A protein surface made of strands and loops presents backbone groups, charges and nonpolar patches side by side, and a binder must compensate for the water it strips from each polar group. Here the surface belongs to a KTSC domain-containing protein from Alphaproteobacteria, and the binder is a nanobody. All structures and outcomes are computed predictions, with nothing measured at the bench.

Target sequence: MPSTAISRIEYEPGTGTLDVRFQDSGRLYRYYDVPERVYAAFRKSVSKGRFFNDHIRDRYDFAHISADGPGRAAA

Starting nanobody: QVQLVESGGGLVQAGGSLRLSCAASGIISDIRVNAWYRQDPGKQRALVARISNGRIIHYDDSVKGRFTISRDNAKNTVHLQMNSLKPEDTAVYYCNAVIRSTREEYWGQGTQVTVSS

The two are predicted to dock like this:
């Protein structure tokens, strides 16, 4: 089972883009078309890893984003 | 590995139209997500439009009603129809794709769009 310890969460409301960085791998995952209400619940959750697994991981399209590539989200 | 090739950029007067195309080629041609980004000099790339599996479409507020993204799934080609162009649309436009099997992201080389007043 891959680790779900999350080191960083960023969200862009204008695009519905949710970036999640995992602590163990350092990998950045960009989830698309995530409603703002889902992000708000995610931010308030007691366990970020459990919330992610239950409500995000298999519900939205995503990409693995290279740390060095031009695809990094604008702040 | 996938290669993305943009075409259709160029110089156009304000109020004009351009149609950008992005063709994907390579070992894996099954694309799940496509997007167009644009980059002004000295700035980060900004999302213009996205289309994904199931035809979900997103547009930046500045282009809504003027730009239309579409995809030809059979040819793994994505288009951006740009109407009523304004000088502020001047940028390098990049095609972006995410492959279904690997979830890896690919970028084209960019195509310049210049809108003169």
């Amino acid at each position: 089972m891959p680790s779900t310890a999350i080191s960083r969460i960023e969200y862009e409301p204008g695009t519905g883009t949710l970036d999640v960085r995992f602590q163990d791998s350092g990998r950045l995952y960009r989830y698309y078309d995530v409603p703002e209400r889902v992000y708000a619940a995610f931010r308030k959750s007691v366990s970020k890893g459990r919330f992610f697994n239950d409500h995000i991981r298999d519900r939205y399209d995503f990409a693995h984003i290279s740390a060095d590539g031009p695809g990094r989200a604008a702040a | 590995q996938v290669q993305l090739v943009e075409s259709g950029g160029g110089l156009v007067q304000a109020g004009g139209s351009l149609r950008l195309s992005c063709a994907a080629s390579g070992i894996i041609s099954d694309i799940r997500v496509n997007a167009w980004y644009r980059q002004d000099p000295g700035k980060q790339r900004a999302l213009v439009a996205r289309i994904s599996n199931g035809r979900i479409i997103h547009y930046d507020d500045s282009v809504k009603g003027r730009f239309t993204i579409s995809r030809d799934n059979a040819k793994n080609t994505v288009h951006l129809q740009m109407n009523s162009l304004k000088p502020e649309d001047t940028a390098v436009y990049y095609c972006n794709a995410v492959i279904r099997s690997t979830r890896e992201e690919y970028w084209g080389q960019g195509t310049q769009v210049t809108v003169s007043s």

Residues are numbered sequentially along each chain, not by an antibody scheme. Each trial makes one edit to the template, the best design so far. The first template is the starting nanobody, which cannot be placed reliably on the target.

Trial 1 makes the edit E105A in the binder's third recognition loop, CDR3, and computed binding goes down. A carboxylate gives way to a small methyl side chain, but neither design has a dependable pose from which to explain the loss.

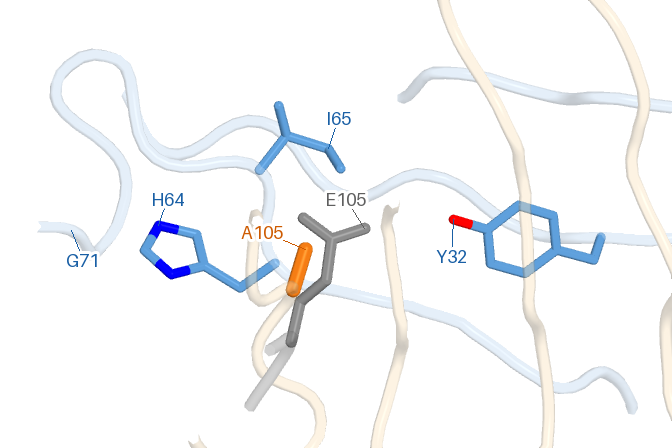
E105A near target Tyr32, His64, Ile65 and Gly71, with the old side chain gray, the new one orange and target residues blue. Each close-up shows one of several predicted models, with close polar atoms joined by dashes; only those that persist from model to model count as bonds in the text.

In trial 2, R50G in CDR2 is predicted to destabilize the complex. Glycine removes a positive charge and loosens the backbone. The binder's placement remains uncertain, so no particular contact can be blamed.

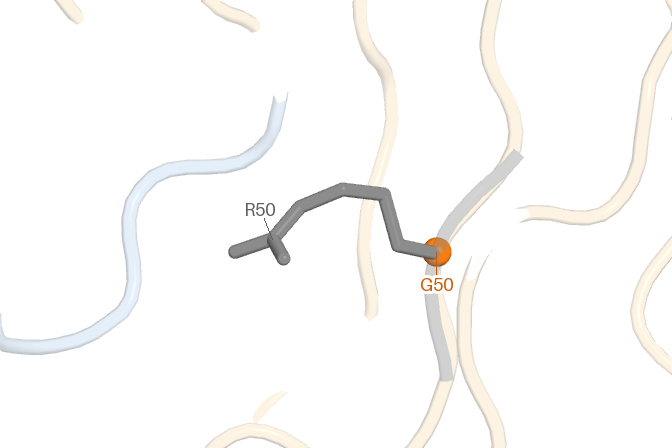
R50G, with the old binder laid onto the new pose.

With R103L in CDR3, trial 3 is inferior by the score. Exchanging a charged side chain for a branched hydrocarbon yields no settled interface, and the starting nanobody remains the template.

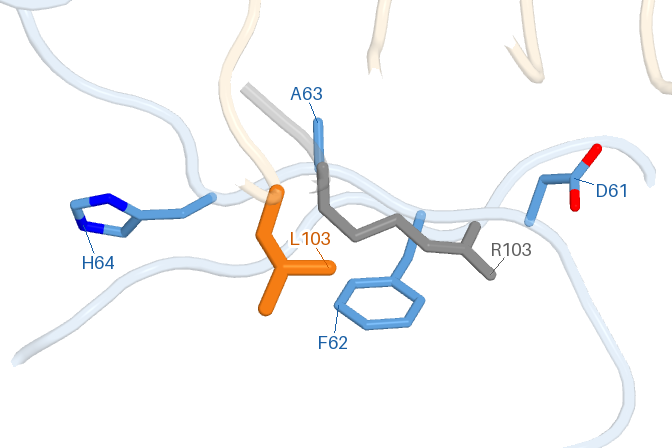
R103L beside target Asp61, Phe62, Ala63 and His64.

Trial 4 introduces E105I in CDR3, and predicted binding is improved. A defined pose emerges, with binder Ile105 resting against target Ala63 and Ile65. Because alanine also removed the charge and did not help, the gain probably depends on isoleucine's larger nonpolar surface meeting this hydrophobic pair. The edit is carried forward.

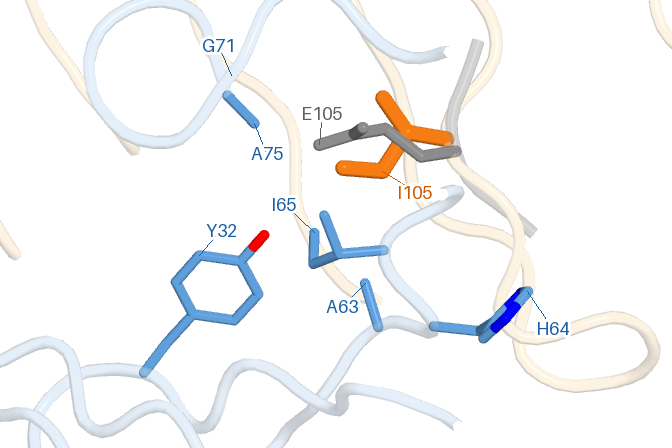
E105I among target residues including Ala63, His64 and Ile65.

The CDR1 edit V33S, in trial 5, sharply reduces predicted binding. In the template, binder Val33 lies against target Tyr32; with serine, the pose becomes uncertain. A small hydroxyl-bearing side chain is probably a poor substitute for valine's methyl groups beside an aromatic residue.

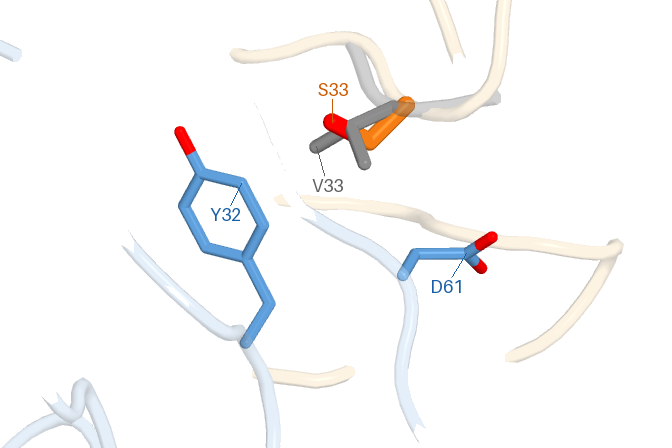
V33S with target Tyr32 and Asp61, the variant laid onto the template's pose.

Trial 6 tests R103Y in CDR3, and the predicted effect is strongly negative. Binder Arg103 leans on target Phe62, hydrogen-bonds to its backbone, and makes a main-chain hydrogen bond with the backbone of target His64. The tyrosine variant has no reliable placement. Its rigid ring may be unable to reproduce arginine's combination of flexible reach and hydrogen-bond donation.

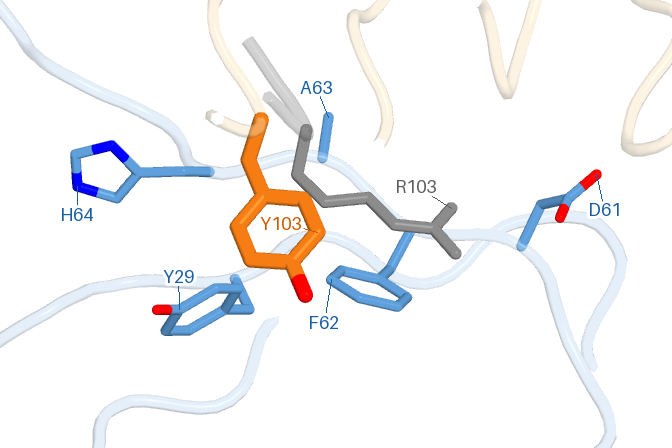
R103Y near target Tyr29 and the stretch from Asp61 to His64.

In trial 7, R32K in CDR1 sends computed binding far down. Binder Arg32 touches target Asp61 and forms a salt bridge with it, whereas the lysine variant loses its defined pose. The charge is conserved, which suggests that the broad, planar guanidinium group matters for engaging this carboxylate.

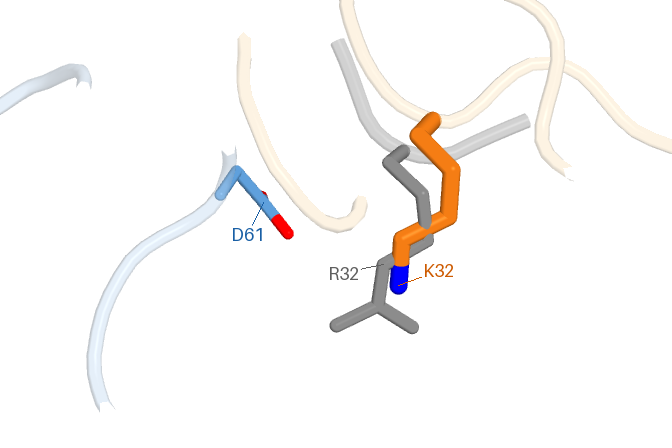
R32K beside target Asp61.

Trial 8 makes the same exchange in CDR2, R55K, and predicted binding is essentially unchanged. Binder Arg55 forms a salt bridge with target Asp33, while lysine finds no lasting partner. In the variant, however, Asp33 gains a salt bridge from binder Arg50 and a hydrogen bond from binder Ser52, and Arg50 also bonds to the backbone of target Thr15. These contacts may offset the loss. The template keeps Arg55.

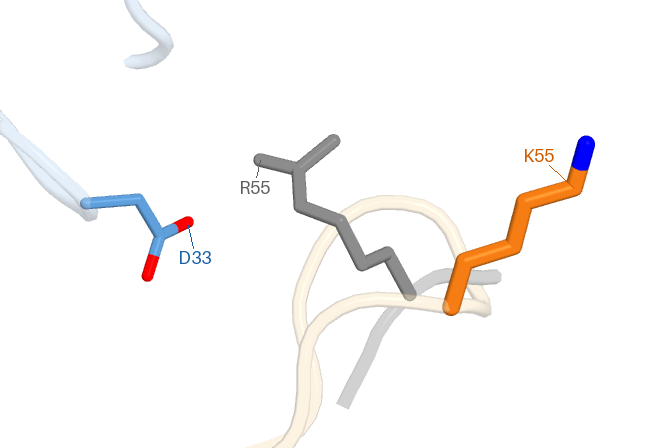
R55K beside target Asp33.

R103E, the CDR3 edit of trial 9, is predicted to destabilize the complex greatly. The pose that held binder Arg103 against target Phe62 and His64 is no longer dependable. Glutamate's side chain cannot donate a hydrogen bond to a backbone carbonyl, and nearby target Asp61 may repel it. Since leucine and tyrosine also fare worse, the loss of arginine itself seems the common cause.

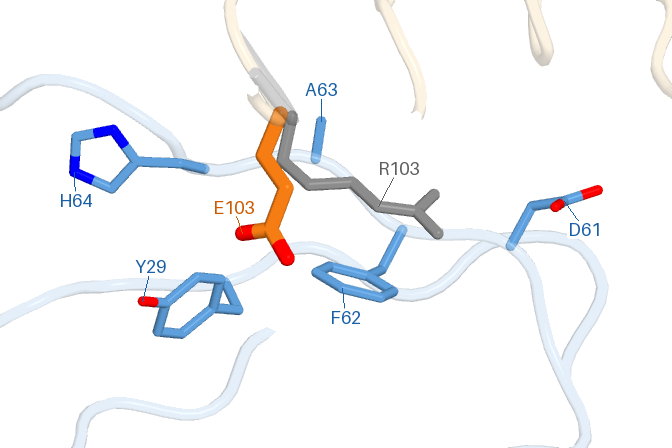
R103E with target Tyr29 and Asp61 to His64, the variant laid onto the template's pose.

Trial 10, R50K in CDR2, is far inferior by the score. Binder Arg50 sits against target Tyr32, and with lysine no clear binding mode remains. A flat guanidinium group can cover an aromatic surface more fully than an ammonium group, which may account for the difference.

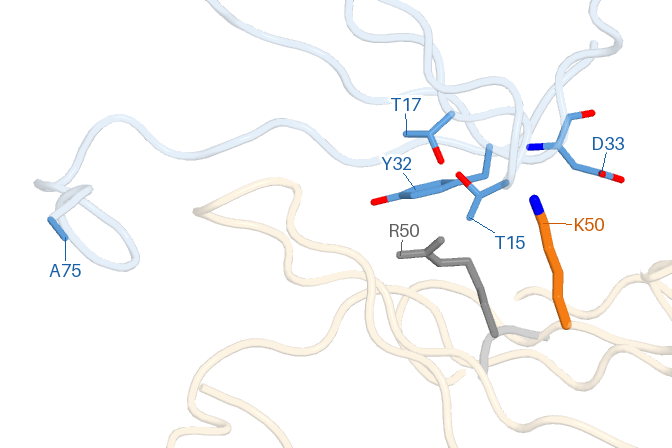
R50K near target Thr15, Thr17, Tyr32, Asp33 and Ala75.

Trial 11 brings T102D to CDR3, and computed binding goes up. Neither threonine nor aspartate keeps in contact with the target. Elsewhere, binder Tyr37 meets target Ala73, and binder Arg50 and Ser52 gain hydrogen bonds to target Thr17 and Asp33, respectively. Binder Arg55 and Ile57 both let go of Asp33. The benefit appears indirect, perhaps a shift in how the nanobody sits. Asp102 joins Ile105 in the template.

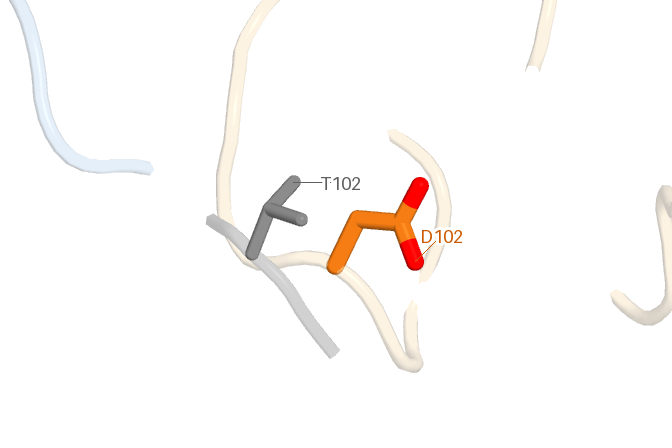
T102D, with no target residue close enough to be drawn.

For E104S in CDR3, trial 12, the predicted effect is large and negative. Binder Glu104 hydrogen-bonds to target His64, while serine, probably too short, holds no target contact. Binder Tyr37 also leaves target Ala73, and binder Leu47 replaces Ile57 against target Thr15. A close approach of like charges, binder Arg50 and target Arg30, disappears, but this evidently does not compensate.

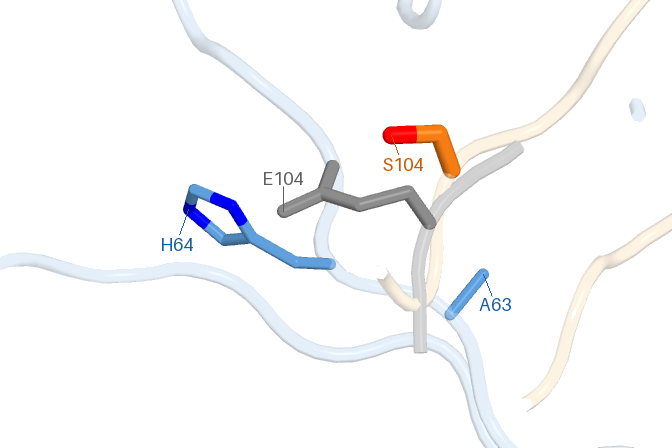
E104S beside target Ala63 and His64.

In trial 13, I28T in CDR1 is predicted to stabilize the complex greatly. Neither side chain engages the target consistently, so local contacts do not explain the result. Farther away, binder Arg50 gives up hydrogen bonds to target Thr17 and the Ala75 backbone and moves clear of target Arg30. It now bonds to the backbone of target Thr15 and forms a salt bridge with target Asp33, while binder Leu47 settles against Thr15. Trading repulsion for attraction plausibly contributes. The template takes on Thr28.

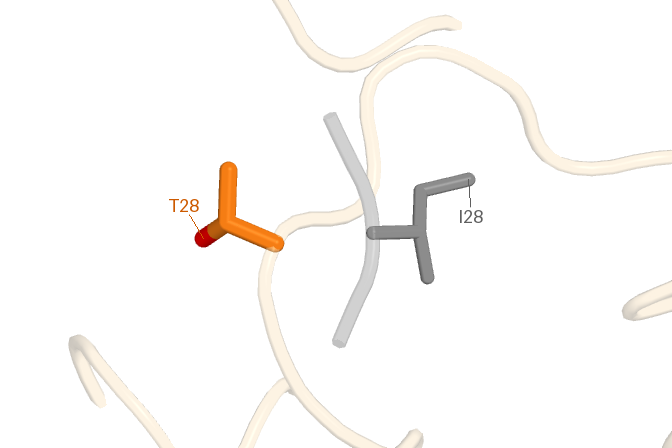
I28T, with the old binder laid onto the new pose.

Trial 14 places I105P in CDR3, and predicted binding is much reduced. Proline keeps isoleucine's contact with target Ala63 but loses Ile65, and a new hydrogen bond from binder His58 to the target's Thr15 backbone does not make up for it. As with alanine, insufficient reach is a likely cause, and proline also constrains the main chain.

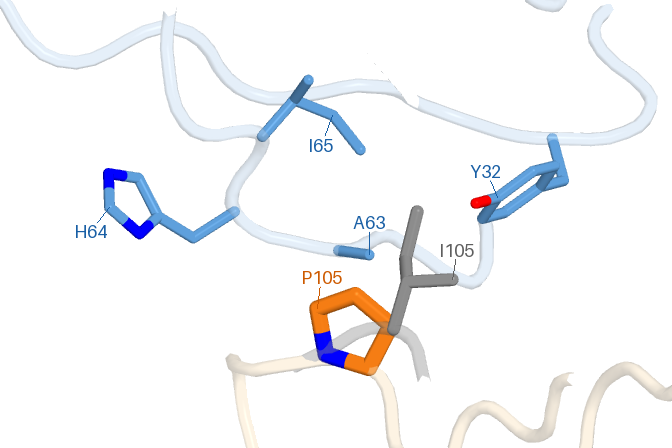
I105P near target Tyr32, Ala63, His64 and Ile65.

Trial 15 applies R50K to CDR2 of the updated template, and computed binding goes down steeply. Binder Arg50 by now serves three target partners: the Thr15 backbone, Tyr32 and Asp33. The lysine variant cannot be positioned with confidence, suggesting that one ammonium group cannot serve them together.

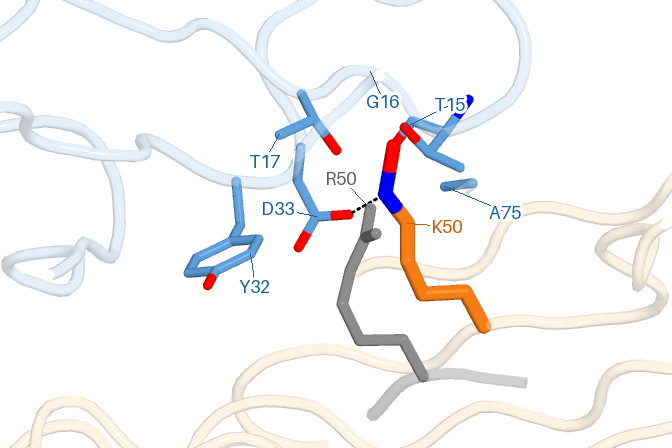
R50K among target residues including Thr15, Tyr32 and Asp33.

With R32Y in CDR1, trial 16 is markedly inferior by the score. The binder's new tyrosine still touches target Asp61, but the salt bridge is gone, and added contact between binder Arg103 and target His64 does not offset the loss. Taken with the lysine result, this implies that neither packing nor charge alone suffices here.

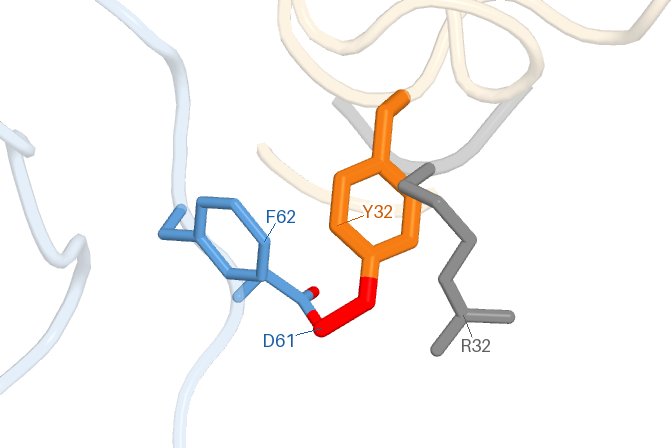
R32Y beside target Asp61 and Phe62.

The best design overall is that of trial 13, which combines I28T, T102D and E105I. Its interface is confidently modelled, and its predicted binding is greatly improved over the start.

Final nanobody: QVQLVESGGGLVQAGGSLRLSCAASGITSDIRVNAWYRQDPGKQRALVARISNGRIIHYDDSVKGRFTISRDNAKNTVHLQMNSLKPEDTAVYYCNAVIRSDREIYWGQGTQVTVSS

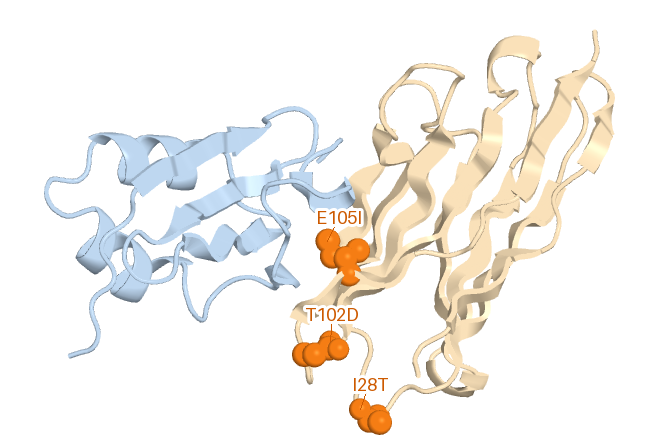
The final complex, with the target pale blue, the binder pale orange and side chains that differ from the start as orange spheres.

Against this target, the predictions favor a CDR3 that follows target residues Asp61 to Ile65. Binder Arg103 forms a salt bridge with Asp61, lies against Phe62 and pairs its backbone with that of His64. Binder position 104 is best served by a long hydrogen-bonding partner for His64, such as glutamate, and position 105 by a hydrophobic side chain that spans Ala63 and Ile65, as isoleucine does.

The predictions also favor arginine at binder positions 32 and 50, facing target Asp61 and Asp33, respectively, and nonpolar binder Val33 against target Tyr32. Other modelled contacts are untested by edits, among them binder Ser52 and Ile56 on target Asp33, binder Leu47 and His58 on target Thr15, binder Val98 on target Tyr32 and Ala63, and binder Tyr37 on target Ala74 and Ala75. Binder Thr28 and Asp102 seem to help indirectly.

The computed results argue against shortening binder side chains 33, 104 or 105 and against replacing Arg103. They also warn against treating lysine as equivalent to arginine, an exchange tolerated at binder position 55 but predicted to be very costly at 32 and 50.